The target is a bacterial aspartyl protease: MRIYKVQRIGGLMIVKAYLKGPEAIAYPKLLIDTGSTYTIIAQEILESIGCSPALAEERKRIVTASGYEMLPVVKVQRFSCLGCSVENGHVLAHTFPFGTYVDGLLGMDFLQRFLIDIRPFSGEVILRCETGKKKN

The starting binder is a nanobody, numbered sequentially along its chain: EVQLVESGGGLVQTGDSLRLSCAASGSIDGFNFEAWFRQAPGKQRELVARVSRKDRTYYADFAKVRFTISRDTAKQTVYLQMSSLRPEDTAVYYCAVFLEGRLYWGQGTQVTVSS

The predicted pose of the binder on its target:
């Protein structure tokens, strides 16, 4: 069990992630978003680490308040967040408005891997990894 | 933190050249790279060019032949030399630097290319 203290801005819960591409490493700030199916990263950050969305061969649909959008699927060498890493992972690319506090969304594609306890009152996230000693 | 000020934009004619400058203030030691992005009305921002600490450059396809990114580390300034300008190059051009895993942005400079 691991306890992570999150950054809170106006009720938003924000975590720092690690994102590795061929050219650089980025540390984007991500909003924990159980309402997003996919993890979505600012396209300019993906460009900056050498993971160009313009070269994407696949797109995925996301649902927004105004309908839906098709976002490119971008391969990254490593994505780590909340003490967990994915090698050769995939994220969606999108442009986020200037003046926001976040560089992306941490979505259910990542979060669904854990027993996760989100405590907005105390600003904590508690991760419970499935143990290798599962009892029947 | 890092403050960036772009200059050199303006109204020019098709075929003209412009040189954009981006002056950094504050501490700029250890930039991983410097870059120019642009955003035309109704379009998403797109990378124009970037230059790394080891002076490796990357250019978007539309920029490869006509644009040159460079930097002067003594002046803490990044340049974008644009030549053979076309109306489709009309956009706000943004300087960006990547430092310690984060992007920092200037406020942009308008380039308008008339027929």
């Amino acid at each position: 069990m691991r306890i992570y203290k999150v950054q809170r801005i106006g009720g938003l819960m924000i975590v720092k992630a690690y994102l590795k591409g061929p050219e650089a490493i980025a540390y984007p700030k991500l909003l924990i978003d159980t309402g997003s199916t996919y993890t979505i990263i600012a396209q300019e950050i993906l460009e900056s680490i050498g993971c160009s969305p313009a070269l994407a061969e696949e797109r995925k649909r996301i649902v927004t308040a105004s309908g839906y959008e098709m976002l490119p699927v971008v391969k990254v060498q490593r994505f780590s967040c909340l003490g967990c890493s994915v090698e050769n992972g995939h994220v969606l690319a999108h442009t986020f408005p200037f003046g926001t506090y976040v560089d992306g969304l941490l979505g259910m594609d990542f979060l669904q891997r854990f027993l996760i306890d989100i405590r907005p009152f105390s600003g904590e996230v508690i991760l419970r990894c499935e143990t290798g000693k599962k009892k029947n | 933190e890092v403050q960036l000020v772009e200059s050199g934009g303006g109204l020019v004619q098709t075929g003209d050249s412009l040189r954009l400058s981006c002056a950094a203030s504050g501490s700029i030691d250890g930039f991983n790279f410097e870059a120019w992005f642009r955003q035309a009305p109704g379009k998403q921002r797109e990378l124009v060019a970037r230059v790394s600490r080891k002076d490796r450059t990357y250019y978007a396809d539309f920029a490869k032949v006509r644009f040159t990114i460079s930097r002067d580390t003594a002046k803490q300034t990044v340049y974008l030399q644009m030549s053979s300008l076309r109306p489709e190059d009309t956009a706000v051009y943004y300087c960006a630097v990547f430092l310690e895993g984060r992007l920092y942005w200037g406020q942009g400079t308008q380039v308008t290319v008339s027929s």

All structures and binding effects described here come from computation, not from measurement.

## Trial 1: Glutamate 100 to methionine

The binder's Glu100, in the CDR3 loop, only grazes the target's Tyr27. If it is changed to methionine, binding is likely to be comparable. Methionine makes the same glancing contact, so its hydrophobic side chain probably finds little to pack against. The starting sequence remains the working design.

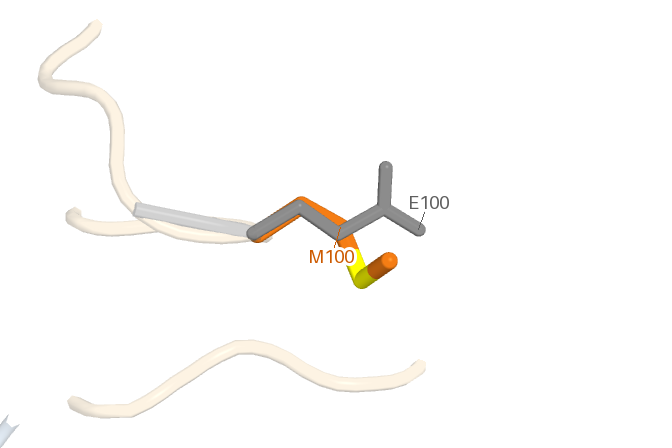
Glutamate 100 to methionine, with the old side chain in gray and the new in orange; target residues, blue in other close-ups, are too distant to appear. Dashes in these pictures mark polar contacts in a single prediction; only those that persist from model to model count as bonds in the text.

## Trial 2: Glutamate 100 to arginine

This edit reverses the charge of the same binder residue, at the fringe of the target's Tyr27. With arginine, predicted binding is higher, and the edit enters the working design.

Arg100 still only brushes Tyr27, and the binder's Leu47 stops packing against the target's Glu47, so direct contacts do not explain the gain. Longer-range attraction to the target's acidic residues is one possibility.

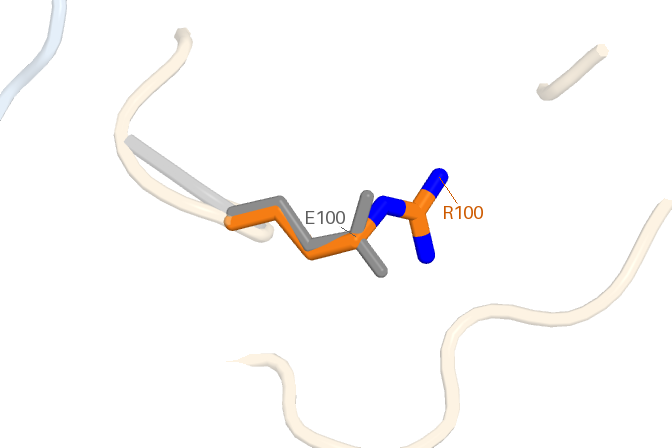
Glutamate 100 to arginine, with no target residue near enough to be drawn.

## Trial 3: Leucine 103 to glutamine

Leu103, in CDR3, rests against Glu44 and Ile45 on a target helix. With glutamine in its place, the binder is predicted to hold the target far less firmly. No reliable bound arrangement emerges, so there are no new contacts to read. A polar amide is probably a poor substitute for leucine's hydrophobic packing, and Leu103 stays.

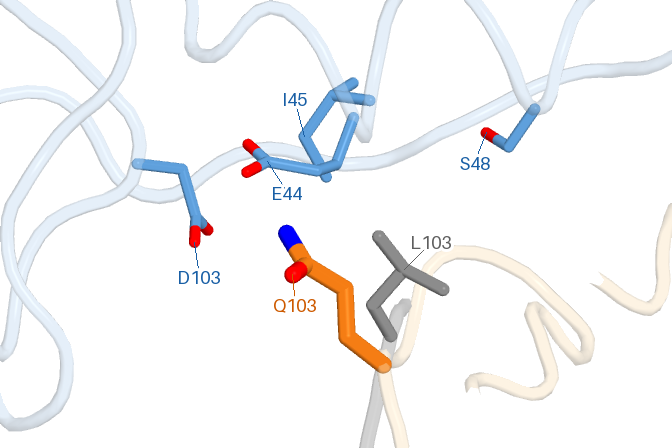
Leucine 103 to glutamine, beside the target's Glu44, Ile45, Ser48 and Asp103.

## Trial 4: Glycine 101 to tyrosine

Gly101, in CDR3, forms a backbone-to-backbone hydrogen bond with the target's Tyr27. In predicted binding, the tyrosine variant falls far short of the working design and is dropped. It cannot be placed on the target with confidence. A large ring may crowd the loop as it sits in this design, or alter its shape.

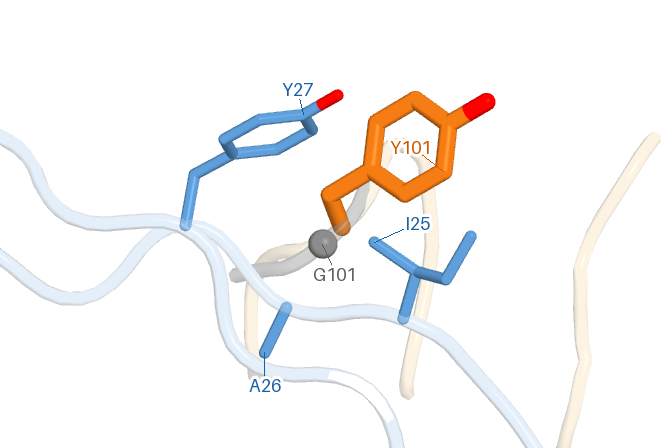
Glycine 101 to tyrosine, with the target's Ile25, Ala26 and Tyr27.

## Trial 5: Glycine 101 to alanine

Alanine adds just a methyl group at the position whose backbone pairs with the target's Tyr27. Swapped into the working design, it impairs predicted binding, though less than tyrosine does. The bound arrangement is again uncertain. In its present surroundings, the loop may need glycine's small size or backbone freedom, and Gly101 is kept.

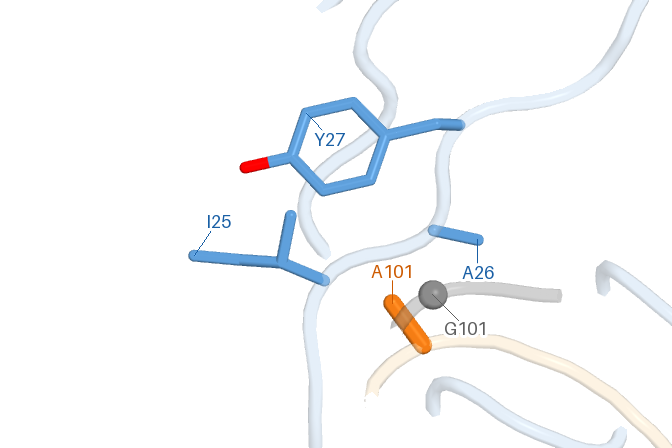
Glycine 101 to alanine, next to the target's Ile25, Ala26 and Tyr27.

## Trial 6: Leucine 103 to isoleucine

Isoleucine moves the branch point of the binder side chain lying against the target's Glu44 and Ile45. The computed result is a loss in affinity, so leucine remains.

Ile103 touches the same residues, but the binder's Gly101 loses its bond to the target's Tyr27, and the binder's Arg102 loses its packing on Lys29 and salt bridge to Asp103. New contacts elsewhere, with the target's Glu23 and Glu47, do not compensate. Branching close to the backbone may shift CDR3.

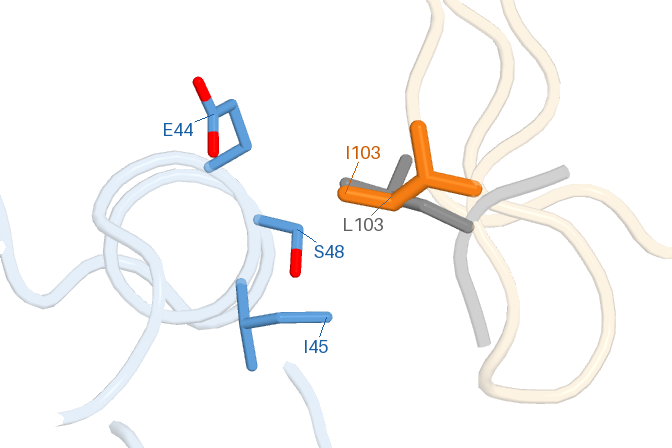
Leucine 103 to isoleucine, with the target's Glu44, Ile45 and Ser48.

## Trial 7: Arginine 102 to glutamine

Arg102, in CDR3, makes a salt bridge with the target's Asp103 but also lies against the like-charged Lys29. If it becomes glutamine, binding is likely to be poorer.

Gln102 has no lasting contact with the target, although the binder's Arg50 gains a salt bridge to the target's Glu47. Arginine's interactions at position 102 seem to outweigh the nearby repulsion, and it is retained.

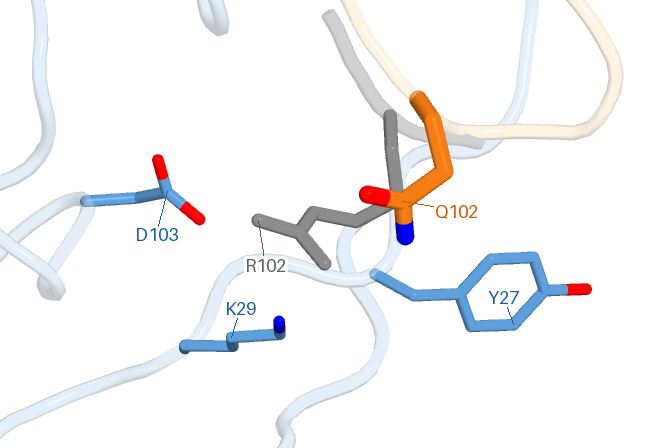
Arginine 102 to glutamine, near the target's Tyr27, Lys29 and Asp103.

## Trial 8: Arginine 102 to tryptophan

Here a broad aromatic ring replaces the binder arginine that contacts the target's Lys29 and Asp103. For this edit, modelled binding is lower. Tryptophan still leans on Lys29 but cannot form the salt bridge. Glutamine gives up that bridge too, which suggests that the charge is useful in this design. Arg102 stays.

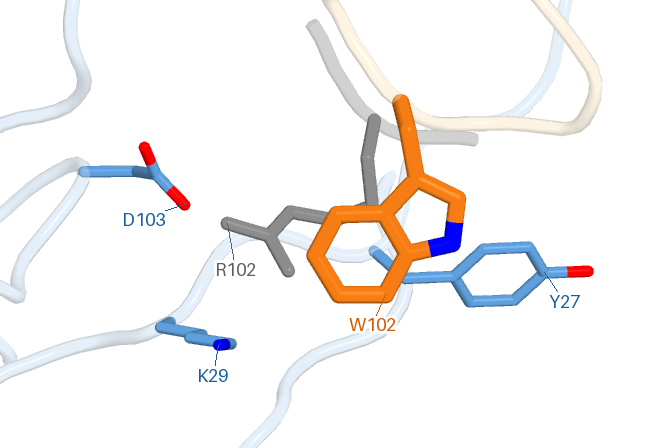
Arginine 102 to tryptophan, with the target's Tyr27, Lys29 and Asp103.

## Trial 9: Phenylalanine 33 to threonine

Phe33, in CDR1, sits against Ser48 on the target helix. With threonine there, the binder is predicted to hold the target much more firmly, and the edit is carried forward.

Thr33 keeps the packing and adds a hydrogen bond to the backbone of Ser48. The binder's Asn32 now meets the target's Ala24, and the binder's Phe37 and Leu47 settle against Glu47. In CDR3, Gly101 loses its bond to the target's Tyr27, and Arg102 leaves Lys29. A small hydroxyl-bearing side chain probably lets the helix nestle closer than a bulky ring does.

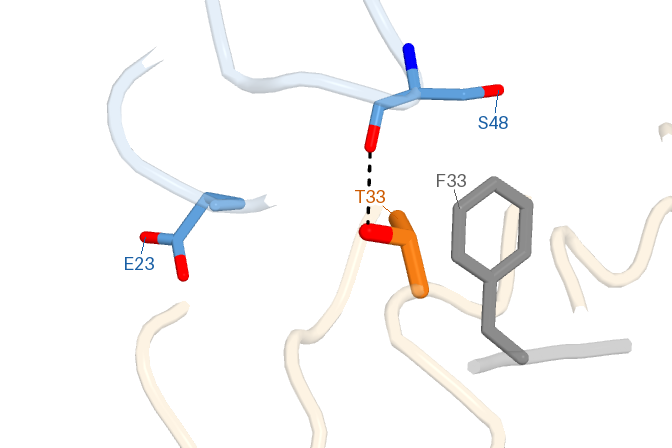
Phenylalanine 33 to threonine, beside the target's Glu23 and Ser48.

## Trial 10: Asparagine 32 to histidine

Asn32, next door in CDR1, now touches the target's Ala24. The histidine variant underperforms the working design in predicted binding and is set aside.

His32 finds no steady partner. The binder's Thr33, Arg50 and Tyr58 also lose packing against the target's Ser48, Gly50 and Leu55, respectively, while the binder's Ser52 gains a hydrogen bond to Glu23. The larger ring may nudge this face of the binder out of position.

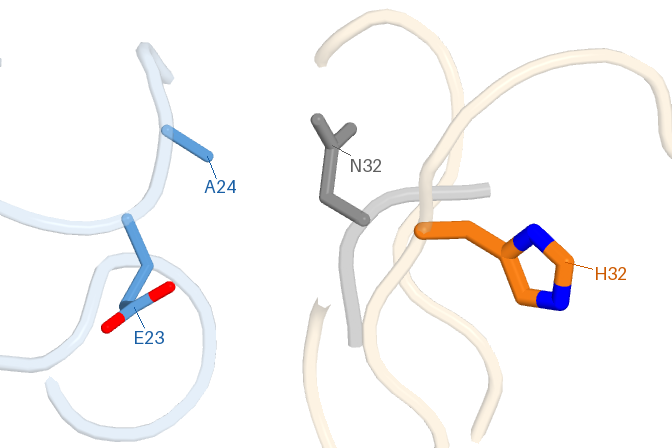
Asparagine 32 to histidine, with the target's Glu23 and Ala24.

## Trial 11: Arginine 50 to glutamine

Arg50, in CDR2, forms a salt bridge with the target's Glu47, packs against it and Gly50, and hydrogen-bonds to the target's Ser52. Put into the working design, glutamine severely impairs predicted binding. The variant has no dependable placement on the target. A shorter, neutral side chain presumably cannot maintain this network, so Arg50 is kept.

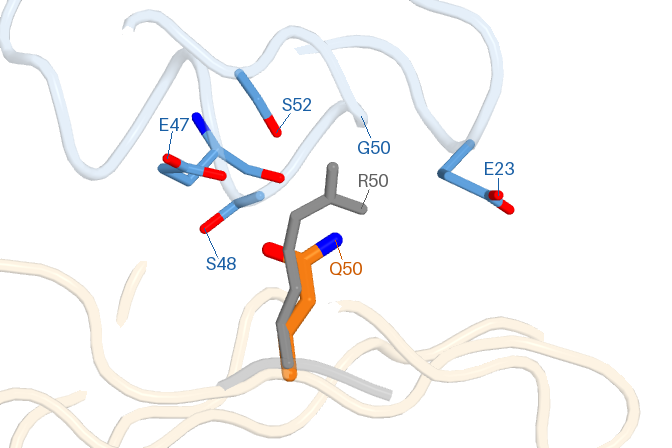
Arginine 50 to glutamine, laid onto the earlier design's pose, with target residues including Glu47, Gly50 and Ser52.

## Trial 12: Phenylalanine 98 to leucine

The binder's Phe98, in CDR3, spans Ala24, Ile25 and Ala26 on a target strand and Ser48 and Ile49 on the helix. Changing it to leucine gives a computed gain in affinity, and Leu98 joins the working design.

Leucine packs only against Ser48, but the backbone bond between the binder's Gly101 and the target's Tyr27 returns. The smaller side chain may let CDR3 lie more comfortably along the strand. Touching more residues need not mean a better fit.

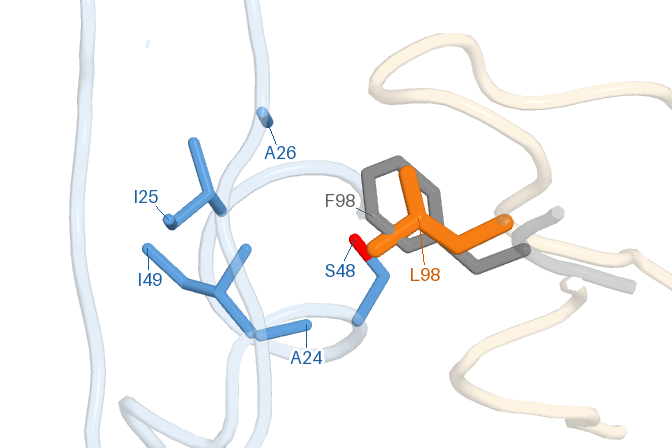
Phenylalanine 98 to leucine, among the target's Ala24, Ile25, Ala26, Ser48 and Ile49.

## Trial 13: Glycine 101 to arginine

The binder's Gly101 is once more bonded to the backbone of the target's Tyr27. If it is replaced by arginine, binding is likely to be about the same, so glycine stays.

Arg101 preserves the bond and lies along the target's Ile25, Ala26 and Tyr27. Glycine is therefore not essential here. The contrast with alanine and tyrosine could reflect arginine itself or the intervening edits at positions 33 and 98; these trials cannot separate the two explanations.

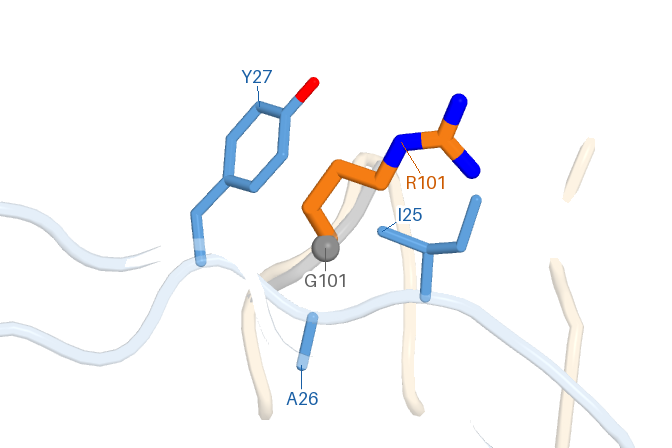
Glycine 101 to arginine, alongside the target's Ile25, Ala26 and Tyr27.

## Trial 14: Tyrosine 58 to histidine

Tyr58, in CDR2, rests on the target's Ser52. For the histidine edit, predicted binding is steady. His58 hydrogen-bonds to that serine, and the binder's Gln44 gains a hydrogen bond to the target's Thr95. Trading packing for polar contacts appears to be an even exchange, and the working design keeps tyrosine.

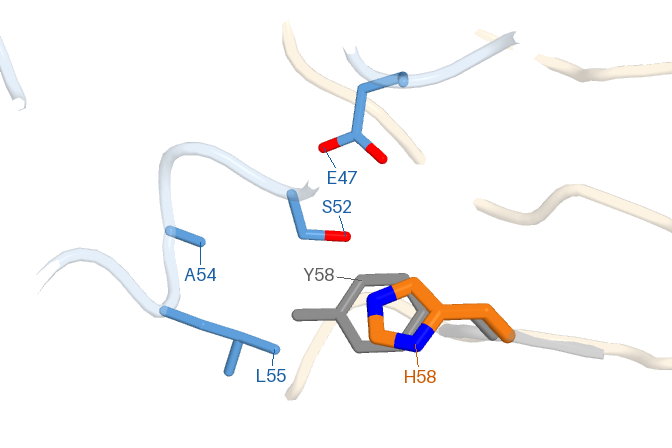
Tyrosine 58 to histidine, with the target's Glu47, Ser52, Ala54 and Leu55.

## Trial 15: Arginine 50 to glutamate

This edit reverses the charge of the binder's Arg50, which engages the side chain and backbone of the target's Glu47, along with its Gly50 and Ser52. With glutamate, the binder is expected to hold the target far less firmly.

No convincing complex emerges. Glutamate would put a negative charge beside Glu47, but neutral glutamine also fares badly, so losing arginine's interactions may be explanation enough. Arg50 remains.

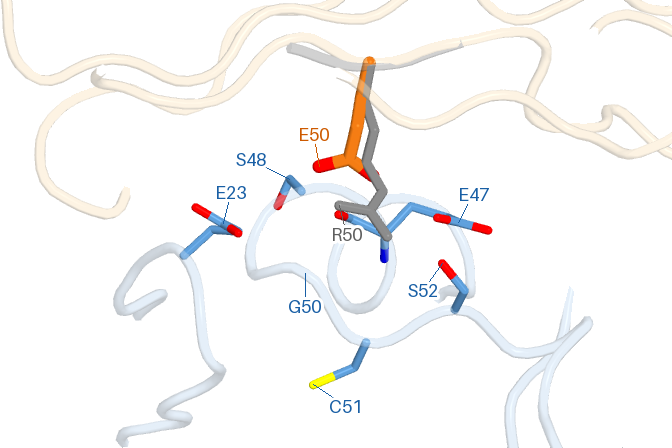
Arginine 50 to glutamate, laid onto the earlier design's pose, with target residues including Glu23, Glu47, Gly50 and Ser52.

## Trial 16: Leucine 98 to isoleucine

The binder's Leu98 lies against the target's Ser48. The isoleucine variant trails the working design in predicted binding and is not adopted.

Ile98 still meets Ser48, but the binder's Arg50 loses its salt bridge to the target's Glu47 and its hydrogen bond to the target's Ser52, which bonds to the binder's Tyr58 instead. As at position 103, a change in branching seems to disturb contacts beyond the edited residue.

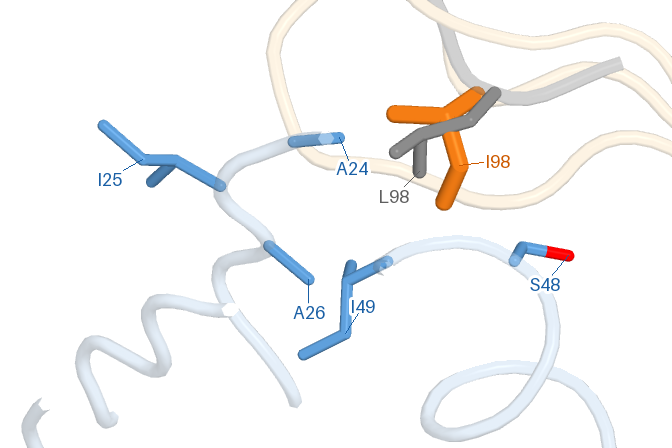
Leucine 98 to isoleucine, with the target's Ala24, Ile25, Ala26, Ser48 and Ile49.

## Trial 17: Tyrosine 58 to valine

Valine removes the binder ring that leans on the target's Ser52. Introduced into the working design, it leaves predicted binding essentially unaltered. Val58 only skims the target's Glu47 and Ser52. Together with the histidine result, this suggests that the position contributes little. Tyr58 is retained.

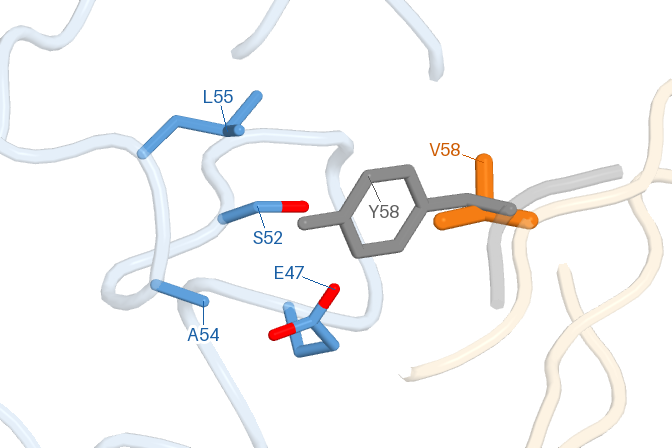
Tyrosine 58 to valine, near the target's Glu47, Ser52, Ala54 and Leu55.

## Trial 18: Serine 52 to asparagine

The binder's own Ser52, in CDR2, touches and hydrogen-bonds to the target's Glu23. With asparagine, the computed result is no real change in affinity, and serine stays. Asn52 scarcely reaches Glu23, but the binder's Arg50 picks up a salt bridge to it, which may offset the lost bond.

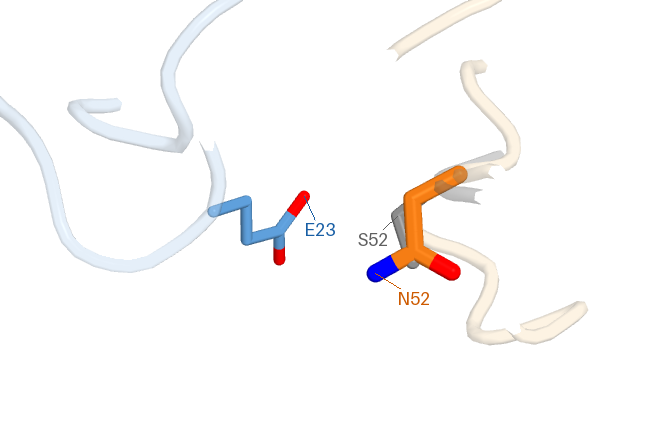
Serine 52 to asparagine, beside the target's Glu23.

## What this target wants from a binder

The best design overall is the working design from trial 12: EVQLVESGGGLVQTGDSLRLSCAASGSIDGFNTEAWFRQAPGKQRELVARVSRKDRTYYADFAKVRFTISRDTAKQTVYLQMSSLRPEDTAVYYCAVLLRGRLYWGQGTQVTVSS

It combines glutamate 100 to arginine, phenylalanine 33 to threonine and phenylalanine 98 to leucine, and its predicted binding is far better than that of the starting nanobody.

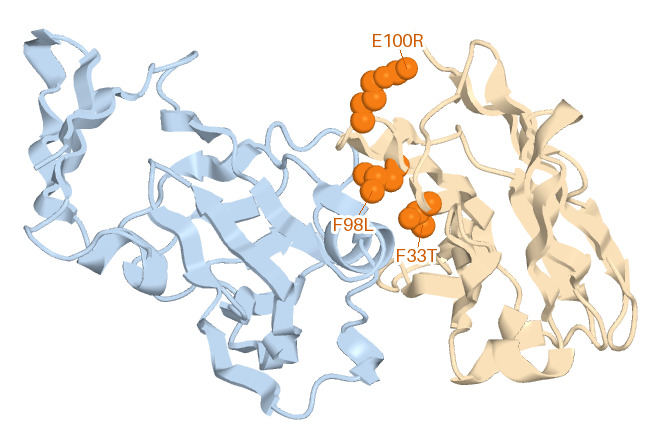
The final complex, with the target in pale blue, the binder in pale orange and the side chains that differ from the start as orange spheres.

The predictions favor a binder that fits closely around the target's helix from Gln43 to Ile49 and meets nearby acidic residues with positive charge. Arginine at binder position 50 pairs with the target's Glu47, and both replacements tried are very costly. The binder's Arg45 and Arg56 similarly pair with the target's Glu44 and Glu23. Framework residues Phe37, Leu47, Tyr94 and Trp105 cover the helix and the target's Phe98, although no trial tests them, Arg45 or Arg56.

Against the target's Ser48, moderate size is favored over aromatic bulk: threonine at binder position 33 to bond with the backbone, and leucine at 98. Leucine also suits position 103, and asparagine suits 32. Glycine at 101 pairs with the backbone of the target's Tyr27, as arginine can in the final design's setting. Arginine is preferred at 100 for reasons the contacts leave open. It is also preferred at 102 where tested, though that residue has no steady contact in the final complex. Binder positions 52 and 58 tolerate the edits tried.

The predictions argue against removing Arg50, putting glutamine at 103 or histidine at 32, and assuming that any side chain will fit at 101. They also discourage isoleucine at 98 or 103, where it keeps leucine's local packing but costs hydrogen bonds and salt bridges elsewhere.